# Changing a nanobody against L-dopachrome isomerase

The target is bacterial L-dopachrome isomerase: MPMLNLKCTKEIPAELLPELSGLIAGGIGKPEQYVMVVAEKATIMMAGIEGDAAFAEVKSLGGLNAAVNRSISENLCELLHMKLDIPPERIYINFESLERDHWGWNGSTFS

The starting binder is a nanobody, numbered straight along the chain shown: QVQLVESGGGLVQAGGSLRLSCAASGSIEGILYMGWYRQAPGKQRELVAAILRDGSIEYADSVKGRFTLSRDNAKNTVYLQMNSLKPEDTAVYYCNVDAKEEYWGQGTQVTVSS

Folding the sequences together gives this model.
Amino acid sequence: MPMLNLKCTKEIPAELLPELSGLIAGGIGKPEQYVMVVAEKATIMMAGIEGDAAFAEVKSLGGLNAAVNRSISENLCELLHMKLDIPPERIYINFESLERDHWGWNGSTFS
Amino acid sequence: QVQLVESGGGLVQAGGSLRLSCAASGSIEGILYMGWYRQAPGKQRELVAAILRDGSIEYADSVKGRFTLSRDNAKNTVYLQMNSLKPEDTAVYYCNVDAKEEYWGQGTQVTVSS
Repeated sequence: MPMLNLKCTKEIPAELLPELSGLIAGGIGKPEQYVMVVAEKATIMMAGIEGDAAFAEVKSLGGLNAAVNRSISENLCELLHMKLDIPPERIYINFESLERDHWGWNGSTFS
Repeated sequence: QVQLVESGGGLVQAGGSLRLSCAASGSIEGILYMGWYRQAPGKQRELVAAILRDGSIEYADSVKGRFTLSRDNAKNTVYLQMNSLKPEDTAVYYCNVDAKEEYWGQGTQVTVSS
């Protein structure tokens, strides 16, 4: 059950959401029907400088490891650079595996 | 401990068919999805087909129209019917059940010769 939470200095156009969803589903290797993408516009300072930047959190119930995380970092940075002109060096991505009893859905947890 | 047992792999000529089976050794509670993954040498494991909790089925684009996933609830078994096989379908195929825990089969080799 993957999730992408994306904060970006640029407005995320609606047509980019399907690309983000597919990138996360394919990168983690889970059914896209269980993927959530959240996108927000934000003011970001990095290295004491305001400017084009992004912060992403990738959370999942399994499917994360060093190779997967590197691949998602490469593909997400390329997508944001190509579509929104955000420099890859101004993109931070956190990856977090969650336990099933720490993920709520439909009035319960996934445990 | 529940185990997944796969069968049906093998060597087949391009254009041929294979049927993969995956049987669970016991009951699995809280199934979110179940189906098949594959991994070719040097590639990441990819989802081939999954049946979700609501009964809907998701297929990888590369196999749509050629592969059919089905489930026998009475036997806790999933089947992958693979038709019109291509050399690029060559991979180890893994049965997977994502539930309270994550379950994986041992993998079965599918080799499609041209």

Every structure here is a computer model, and every binding outcome is computed from those modelled interfaces, not measured.

## 1. Y33P and R53L

The template is always the best design so far, here the starting nanobody. Is the variant with Y33P in CDR1 and R53L in CDR2 predicted to strengthen or weaken binding to the target?

**Prediction:** Predicted to weaken it, by a large margin. In the template, Y33 hydrogen-bonds to the target's K30 and packs against its P31 and Y34, while R53 lies against W105. The model finds no reliable placement for the variant, so its new contacts are unknown. Proline has neither tyrosine's ring nor its hydroxyl, which may be the larger loss, but the two changes are not separated. The template stays as it was.

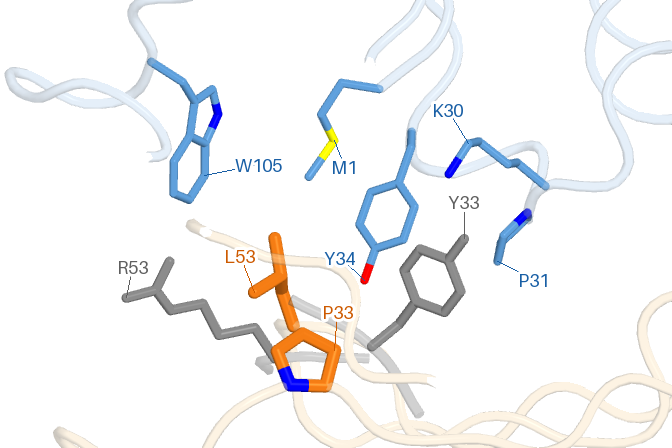
Y33P and R53L, with the old side chains in gray, the new ones in orange and target residues M1, K30, P31, Y34 and W105 in blue. Each close-up shows one of several predicted models, with close polar atoms joined by dashes; the description keeps to bonds found in a majority of the models.

## 2. E58R and K100Y

How would E58R in CDR2 together with K100Y in CDR3 change the interaction with the target?

**Prediction:** It would be expected to weaken it. E58 packs on the target's P31 and E32 and hydrogen-bonds to the backbone of E32 and Q33; R58 keeps no lasting contact. K100 packs on S111, whereas Y100 meets it through a backbone-to-backbone hydrogen bond. Binder L32 gains packing on W105, but S56 loses its hydrogen bond to Q33. The loss of E58's hydrogen bonds probably matters, though K100Y may contribute. Neither change is kept.

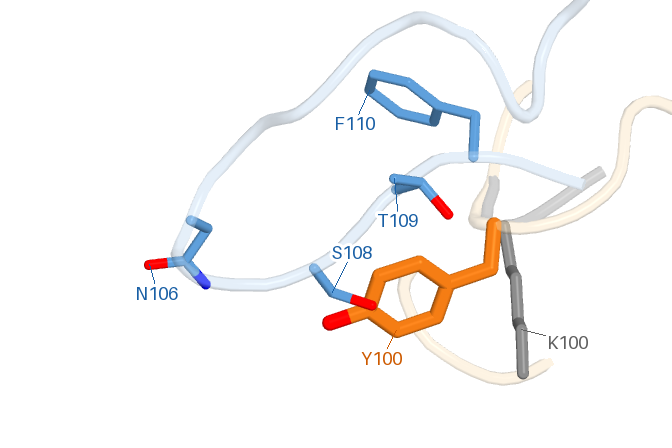
K100Y, with the old binder laid onto the new pose and target residues N106, S108, T109 and F110 drawn.

## 3. Y33D and K100N

Tell me whether Y33D in CDR1 with K100N in CDR3 leaves the binder binding the target better or worse than the template.

**Prediction:** Much worse, as modelled. Y33 gives the template its hydrogen bond to the target's K30 and its packing on P31 and Y34, and K100 packs on S111. No dependable pose emerges to show what replaces them. Aspartate's negative charge could in principle suit K30, but it offers no ring to cover P31 and Y34, a plausible reason for the drop. The template is unchanged.

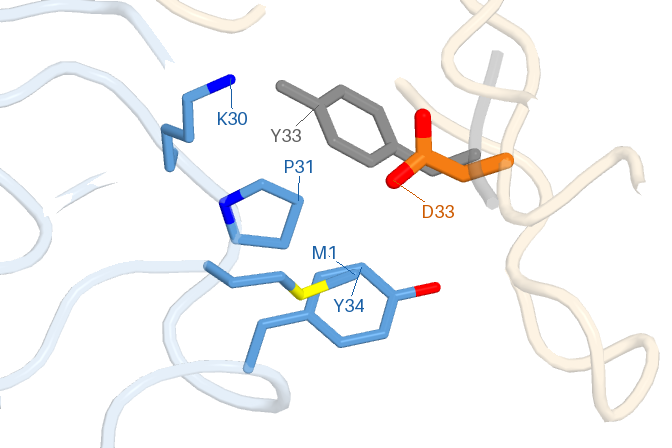
Y33D beside target residues M1, K30, P31 and Y34.

## 4. E58D and D98E

If you can, please tell me: with E58D in CDR2 and D98E in CDR3, does the binder become less sticky toward the target?

**Prediction:** Yes, it is predicted to be less sticky. Both changes keep the negative charge and alter only the length. D58 is left with faint contact to the target's P31 and E32, without E58's hydrogen bonds to the backbone of E32 and Q33. E98 keeps the salt bridge with R100 and adds packing on M1, but gives up the one with K30. Aspartate is probably too short for position 58, although the pair is judged together. Both changes are dropped.

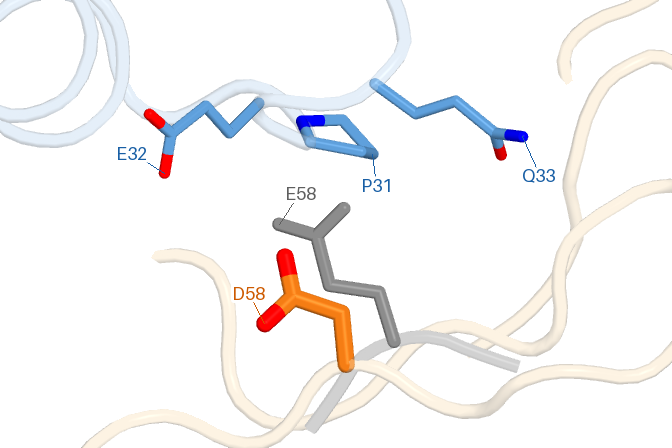
E58D beside target residues P31, E32 and Q33.

## 5. L32M and E58K

Is the variant with L32M in CDR1 and E58K in CDR2 predicted to strengthen or weaken binding to the target?

**Prediction:** Predicted to weaken it. L32 packs on the target's M1 and F110, and its backbone hydrogen-bonds to Y34. E58 packs on P31 and E32 and bonds to the backbone of E32 and Q33. The model cannot place the variant with confidence, so the fate of these contacts is open. Lysine reverses the charge at 58, and that may disturb E58's hydrogen bonds; the share due to L32M is unknown. The template remains in place.

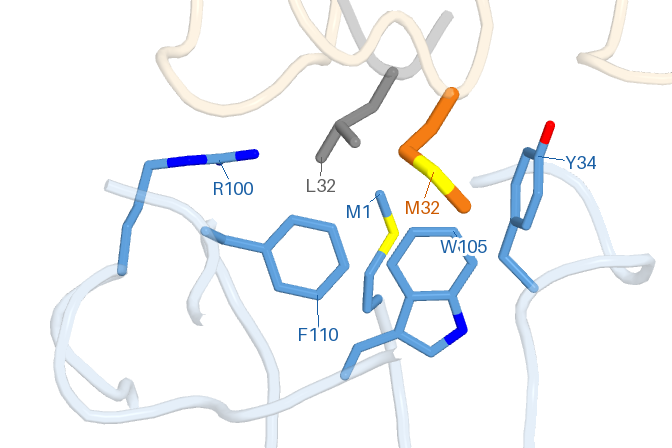
L32M beside target residues M1, Y34, R100, W105 and F110.

## 6. S56N and E101G

How would S56N in CDR2 together with E101G in CDR3 change the interaction with the target?

**Prediction:** It would be expected to strengthen it. The direct contacts do not explain why: S56 hydrogen-bonds to the target's Q33, while N56 only grazes it, and position 101 touches R100 lightly both before and after. Elsewhere, binder L32 gains packing on W105, which may help. The two changes cannot be credited separately. Both are carried forward, so the template now has N56 and G101.

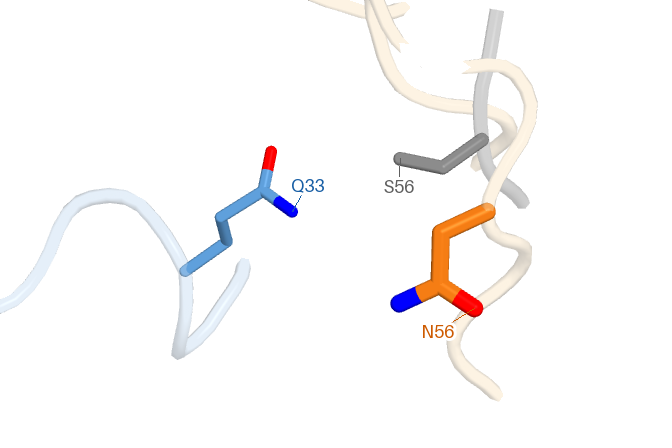
S56N beside target residue Q33.

## 7. M34R and D98E

Tell me whether M34R in CDR1 with D98E in CDR3 leaves the binder binding the target better or worse than the template.

**Prediction:** Better, as modelled. Position 34 has no lasting target contact with either residue. D98 forms salt bridges with the target's K30 and R100; E98 keeps the one with R100 and packs on M1, and binder E102 also loses its salt bridge with K30. Glutamate's extra length may account for the contact with M1, but the contacts do not settle which change brings the gain. R34 and E98 both join the template.

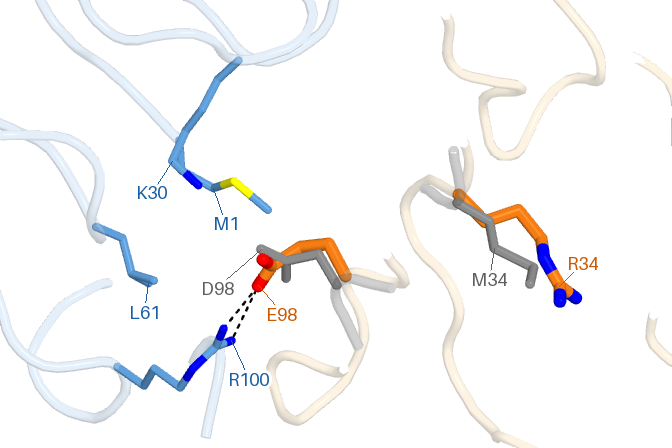
M34R and D98E beside target residues M1, K30, L61 and R100.

## 8. Y33I and G101F

If you can, please tell me: with Y33I in CDR1 and G101F in CDR3, does the binder become less sticky toward the target?

**Prediction:** Yes, far less sticky by the model's reckoning. I33 still packs on the target's P31 and Y34, but the hydrogen bond to K30 is gone. F101 touches R100 as lightly as G101 did. L52 gains packing on Y34, R53 a backbone hydrogen bond to Y34, and E98 a salt bridge with K30, while L47 loses packing on K30 and E58 loses packing on E32. Isoleucine is greasy but has no aromatic ring or hydroxyl, which may be why these gains do not compensate. The template is kept.

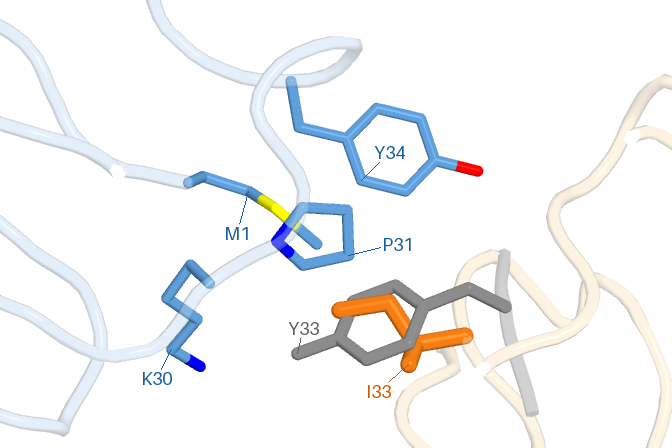
Y33I beside target residues M1, K30, P31 and Y34.

## 9. L32F and Y33L

Is the variant with the neighbouring CDR1 changes L32F and Y33L predicted to strengthen or weaken binding to the target?

**Prediction:** Predicted to weaken it severely. In the template, L32 packs on the target's M1, Y34, W105 and F110 and makes a backbone hydrogen bond to Y34, while Y33 bonds to K30 and packs on P31 and Y34. The variant's pose is too uncertain to read. The pair moves the aromatic ring from 33 to 32, and a ring at 32 apparently does not stand in for one at 33. Neither change is adopted.

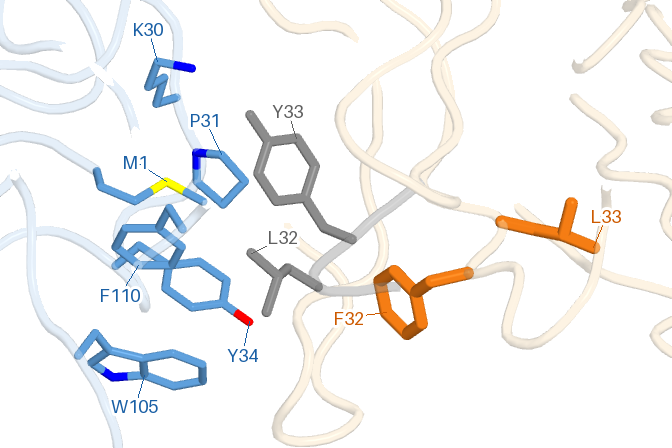
L32F and Y33L, laid onto the earlier design's pose, with target residues M1, K30, P31, Y34, W105 and F110.

## 10. Y33M and A50F

How would Y33M in CDR1 together with A50F in CDR2 change the interaction with the target?

**Prediction:** It would be expected to weaken it greatly. Y33 holds the target's K30, P31 and Y34, as before, and A50 lightly touches P31. The model offers no trustworthy arrangement for M33 and F50. Methionine lacks tyrosine's ring and hydroxyl, and phenylalanine is much bulkier than alanine; either could be at fault. The template carries on unaltered.

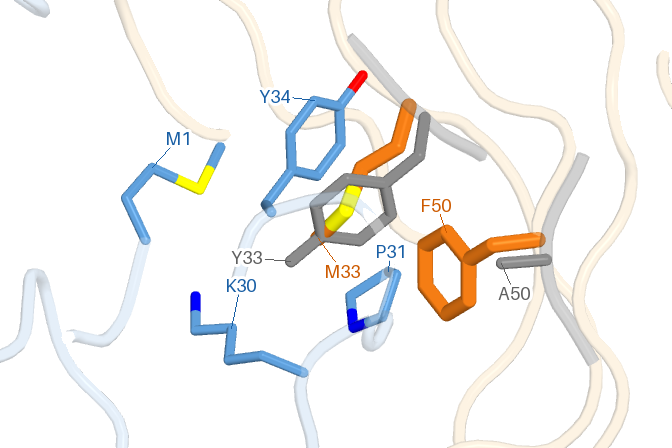
Y33M and A50F beside target residues M1, K30, P31 and Y34.

## 11. E58L and E98Q

Tell me whether E58L in CDR2 with E98Q in CDR3 leaves the binder binding the target better or worse than the template.

**Prediction:** Much worse, as modelled. E58 packs on the target's P31 and E32 and hydrogen-bonds to the backbone of E32 and Q33. E98 packs on M1 and forms a salt bridge with R100. Both changes remove a negative charge: leucine's side chain cannot hydrogen-bond, and neutral glutamine cannot form a salt bridge. That fits the large drop, even though the new pose is unclear. The template keeps both glutamates.

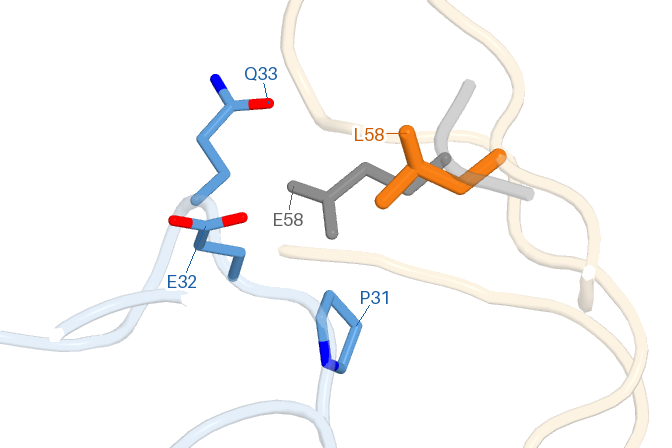
E58L beside target residues P31, E32 and Q33.

## 12. Y33N and G101M

If you can, please tell me: with Y33N in CDR1 and G101M in CDR3, does the binder become less sticky toward the target?

**Prediction:** Yes, much less sticky, the model suggests. Y33's hydrogen bond to the target's K30 and its packing on P31 and Y34 are at stake, while G101 only brushes R100. What the variant does instead cannot be read from its ill-defined pose. Asparagine is polar but small and has no ring, so it probably covers this patch poorly. Y33 and G101 stay.

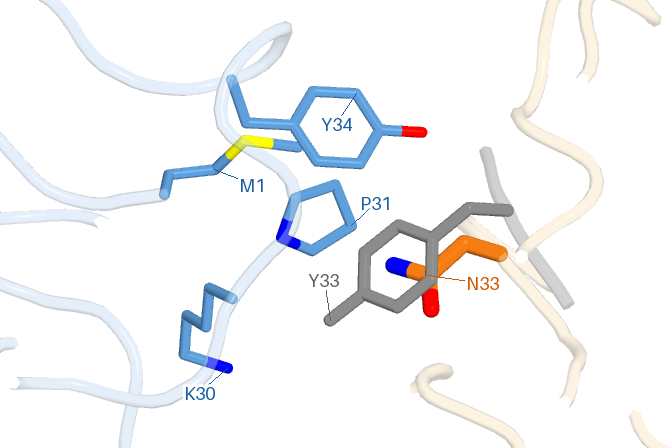
Y33N beside target residues M1, K30, P31 and Y34.

## 13. Y33R and G101Y

Is the variant with Y33R in CDR1 and G101Y in CDR3 predicted to strengthen or weaken binding to the target?

**Prediction:** Predicted to weaken it by a wide margin. Y33 bonds to the target's K30 and packs on P31 and Y34; G101 has slight contact with R100. Again the modelled placement is not firm enough to list new contacts. Arginine is long, but it brings a positive charge toward the positively charged K30, a likely source of repulsion. The part played by Y101 is unresolved. The template does not change.

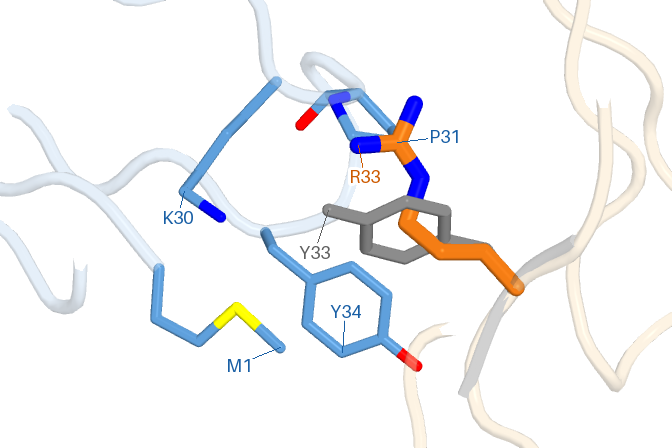
Y33R, laid onto the earlier design's pose, with target residues M1, K30, P31 and Y34.

## 14. N56S and K100R

How would N56S in CDR2 together with K100R in CDR3 change the interaction with the target?

**Prediction:** It likely wouldn't change it; predicted binding is about equal. S56 touches the target's Q33 as faintly as N56 did. K100 has light contact with R100, F110 and S111, while R100 of the binder packs on S111. Lysine and arginine are both long and positively charged, which may be why the exchange costs little. With no clear gain, the template keeps N56 and K100.

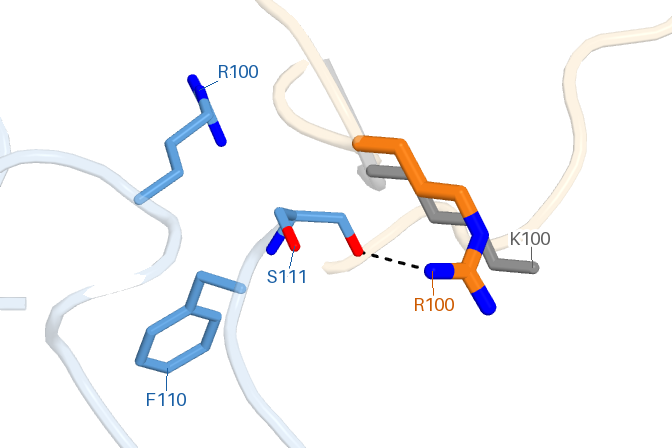
K100R beside target residues R100, F110 and S111.

## 15. N56S and G101E

Tell me whether N56S in CDR2 with G101E in CDR3 leaves the binder binding the target better or worse than the template.

**Prediction:** Neither; modelled binding looks about equal. This pair restores the starting residues at both positions. S56 still grazes the target's Q33 and E101 still grazes R100, while Y33 gains packing on M1 and E98 a salt bridge with K30. These gains bring no clear benefit, and the contacts do not say why. The earlier advantage of N56 with G101 may therefore depend on the rest of the binder. The template retains N56 and G101.

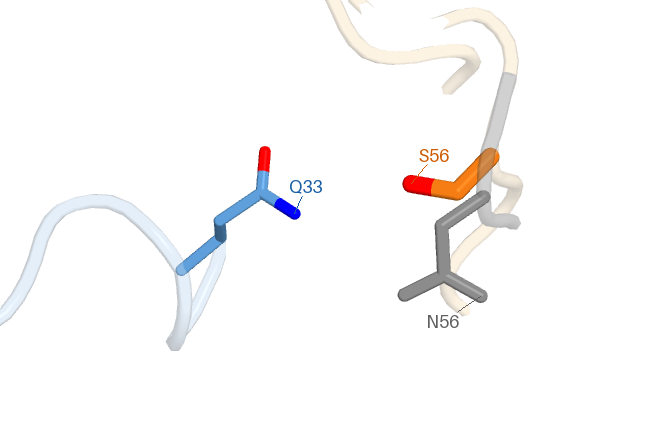
N56S beside target residue Q33.

## 16. L52F and K100S

If you can, please tell me: with L52F in CDR2 and K100S in CDR3, does the binder become less sticky toward the target?

**Prediction:** Yes, less sticky, according to the model. F52 keeps L52's packing on the target's P31 and Q33 and adds Y34. S100 has the same light contacts with R100, F110 and S111 as K100. N56 gains a hydrogen bond to Q33, but Y33 loses its bond to K30, L47 loses packing on K30, and E58 now sits near the like-charged E32. The larger ring at 52 may gain its contact at its neighbours' expense. Neither change is retained.

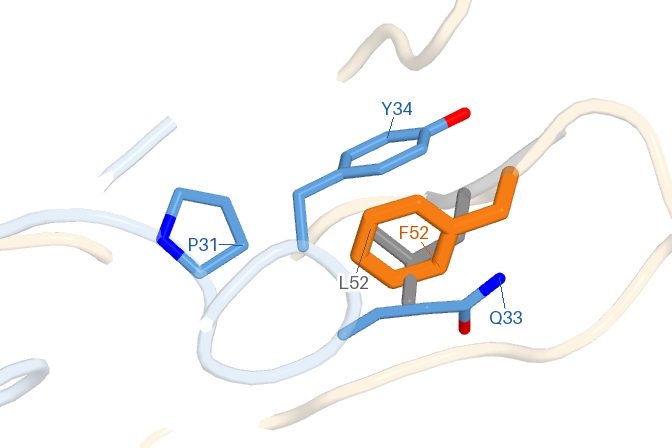
L52F beside target residues P31, Q33 and Y34.

## 17. N56E and E102W

Is the variant with N56E in CDR2 and E102W in CDR3 predicted to strengthen or weaken binding to the target?

**Prediction:** Predicted to weaken it drastically. The template's own contacts are modest here: N56 barely meets the target's Q33, and E102 barely meets R100. No convincing pose shows where E56 and W102 go. Tryptophan replaces a negative charge near the positive R100 with a large neutral ring, which may hurt, but the contacts alone do not explain so large a loss. The template is left alone.

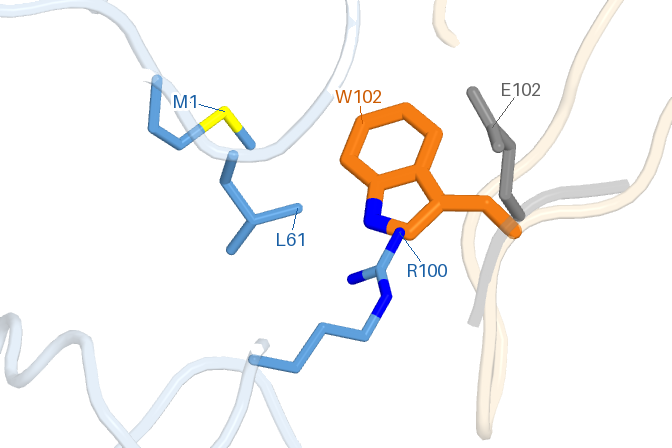
E102W, laid onto the earlier design's pose, with target residues M1, L61 and R100.

## 18. Y33W and A50V

How would Y33W in CDR1 together with A50V in CDR2 change the interaction with the target?

**Prediction:** It would be expected to strengthen it. W33 loses Y33's hydrogen bond to the target's K30 but packs on K30, M1, P31 and Y34. V50 packs on P31, which A50 only touched, and L52 gains packing on Y34. In exchange, L32 loses its packing on M1 and its backbone hydrogen bond to Y34. Tryptophan's larger aromatic surface probably helps, with valine's extra bulk a possible contributor. Both changes enter the template.

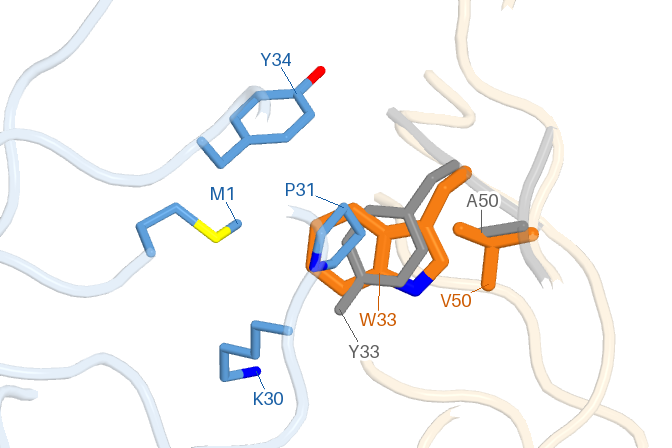
Y33W and A50V beside target residues M1, K30, P31 and Y34.

## The final design

The best design carries Y33W, M34R, A50V, S56N, D98E and E101G, and is predicted to bind far better than the starting nanobody: QVQLVESGGGLVQAGGSLRLSCAASGSIEGILWRGWYRQAPGKQRELVAVILRDGNIEYADSVKGRFTLSRDNAKNTVYLQMNSLKPEDTAVYYCNVEAKGEYWGQGTQVTVSS

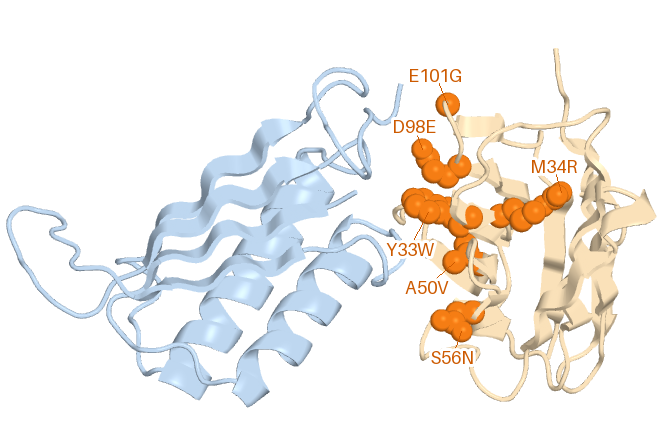
The whole final complex, with the target in pale blue, the binder in pale orange and the side chains that differ from the start as orange spheres.

## What this target wants from a binder

The predictions favor a broad aromatic side chain at binder position 33, over the target's M1, K30, P31 and Y34. Tryptophan does best, alongside A50V, and tyrosine is next. Proline, aspartate, asparagine, arginine, isoleucine, leucine and methionine all appear in variants predicted to be far worse. Each came with a second change, but the pattern is consistent: neither charge nor grease alone replaces the ring.

Position 58 favors glutamate, which packs on the target's P31 and E32 and hydrogen-bonds to the backbone of E32 and Q33. Aspartate, arginine, lysine and leucine all sit in weakened pairs. At 98, an acid suits the target's R100. Glutamate also reaches M1 and belongs to the final design, though its own contribution was never isolated.

Around these anchors, the safer course is to keep leucine at 32 and 52, since methionine or phenylalanine at 32 and phenylalanine at 52 appear only in losing pairs. Position 50 accepts valine beside W33, while phenylalanine there fails beside M33. Position 100 seems to tolerate lysine or arginine; tyrosine, asparagine and serine occur only in weakened pairs.

Positions 56 and 101 look more forgiving. Serine or asparagine at 56, and glycine or glutamate at 101, give similar predictions in the later template. Large side chains at 101 were tried only beside damaging changes at 33, so their own effect remains open. The broad advice is to protect the aromatic contact at 33 and the two acids at 58 and 98, and to be wary of changes that gain one contact by disturbing those.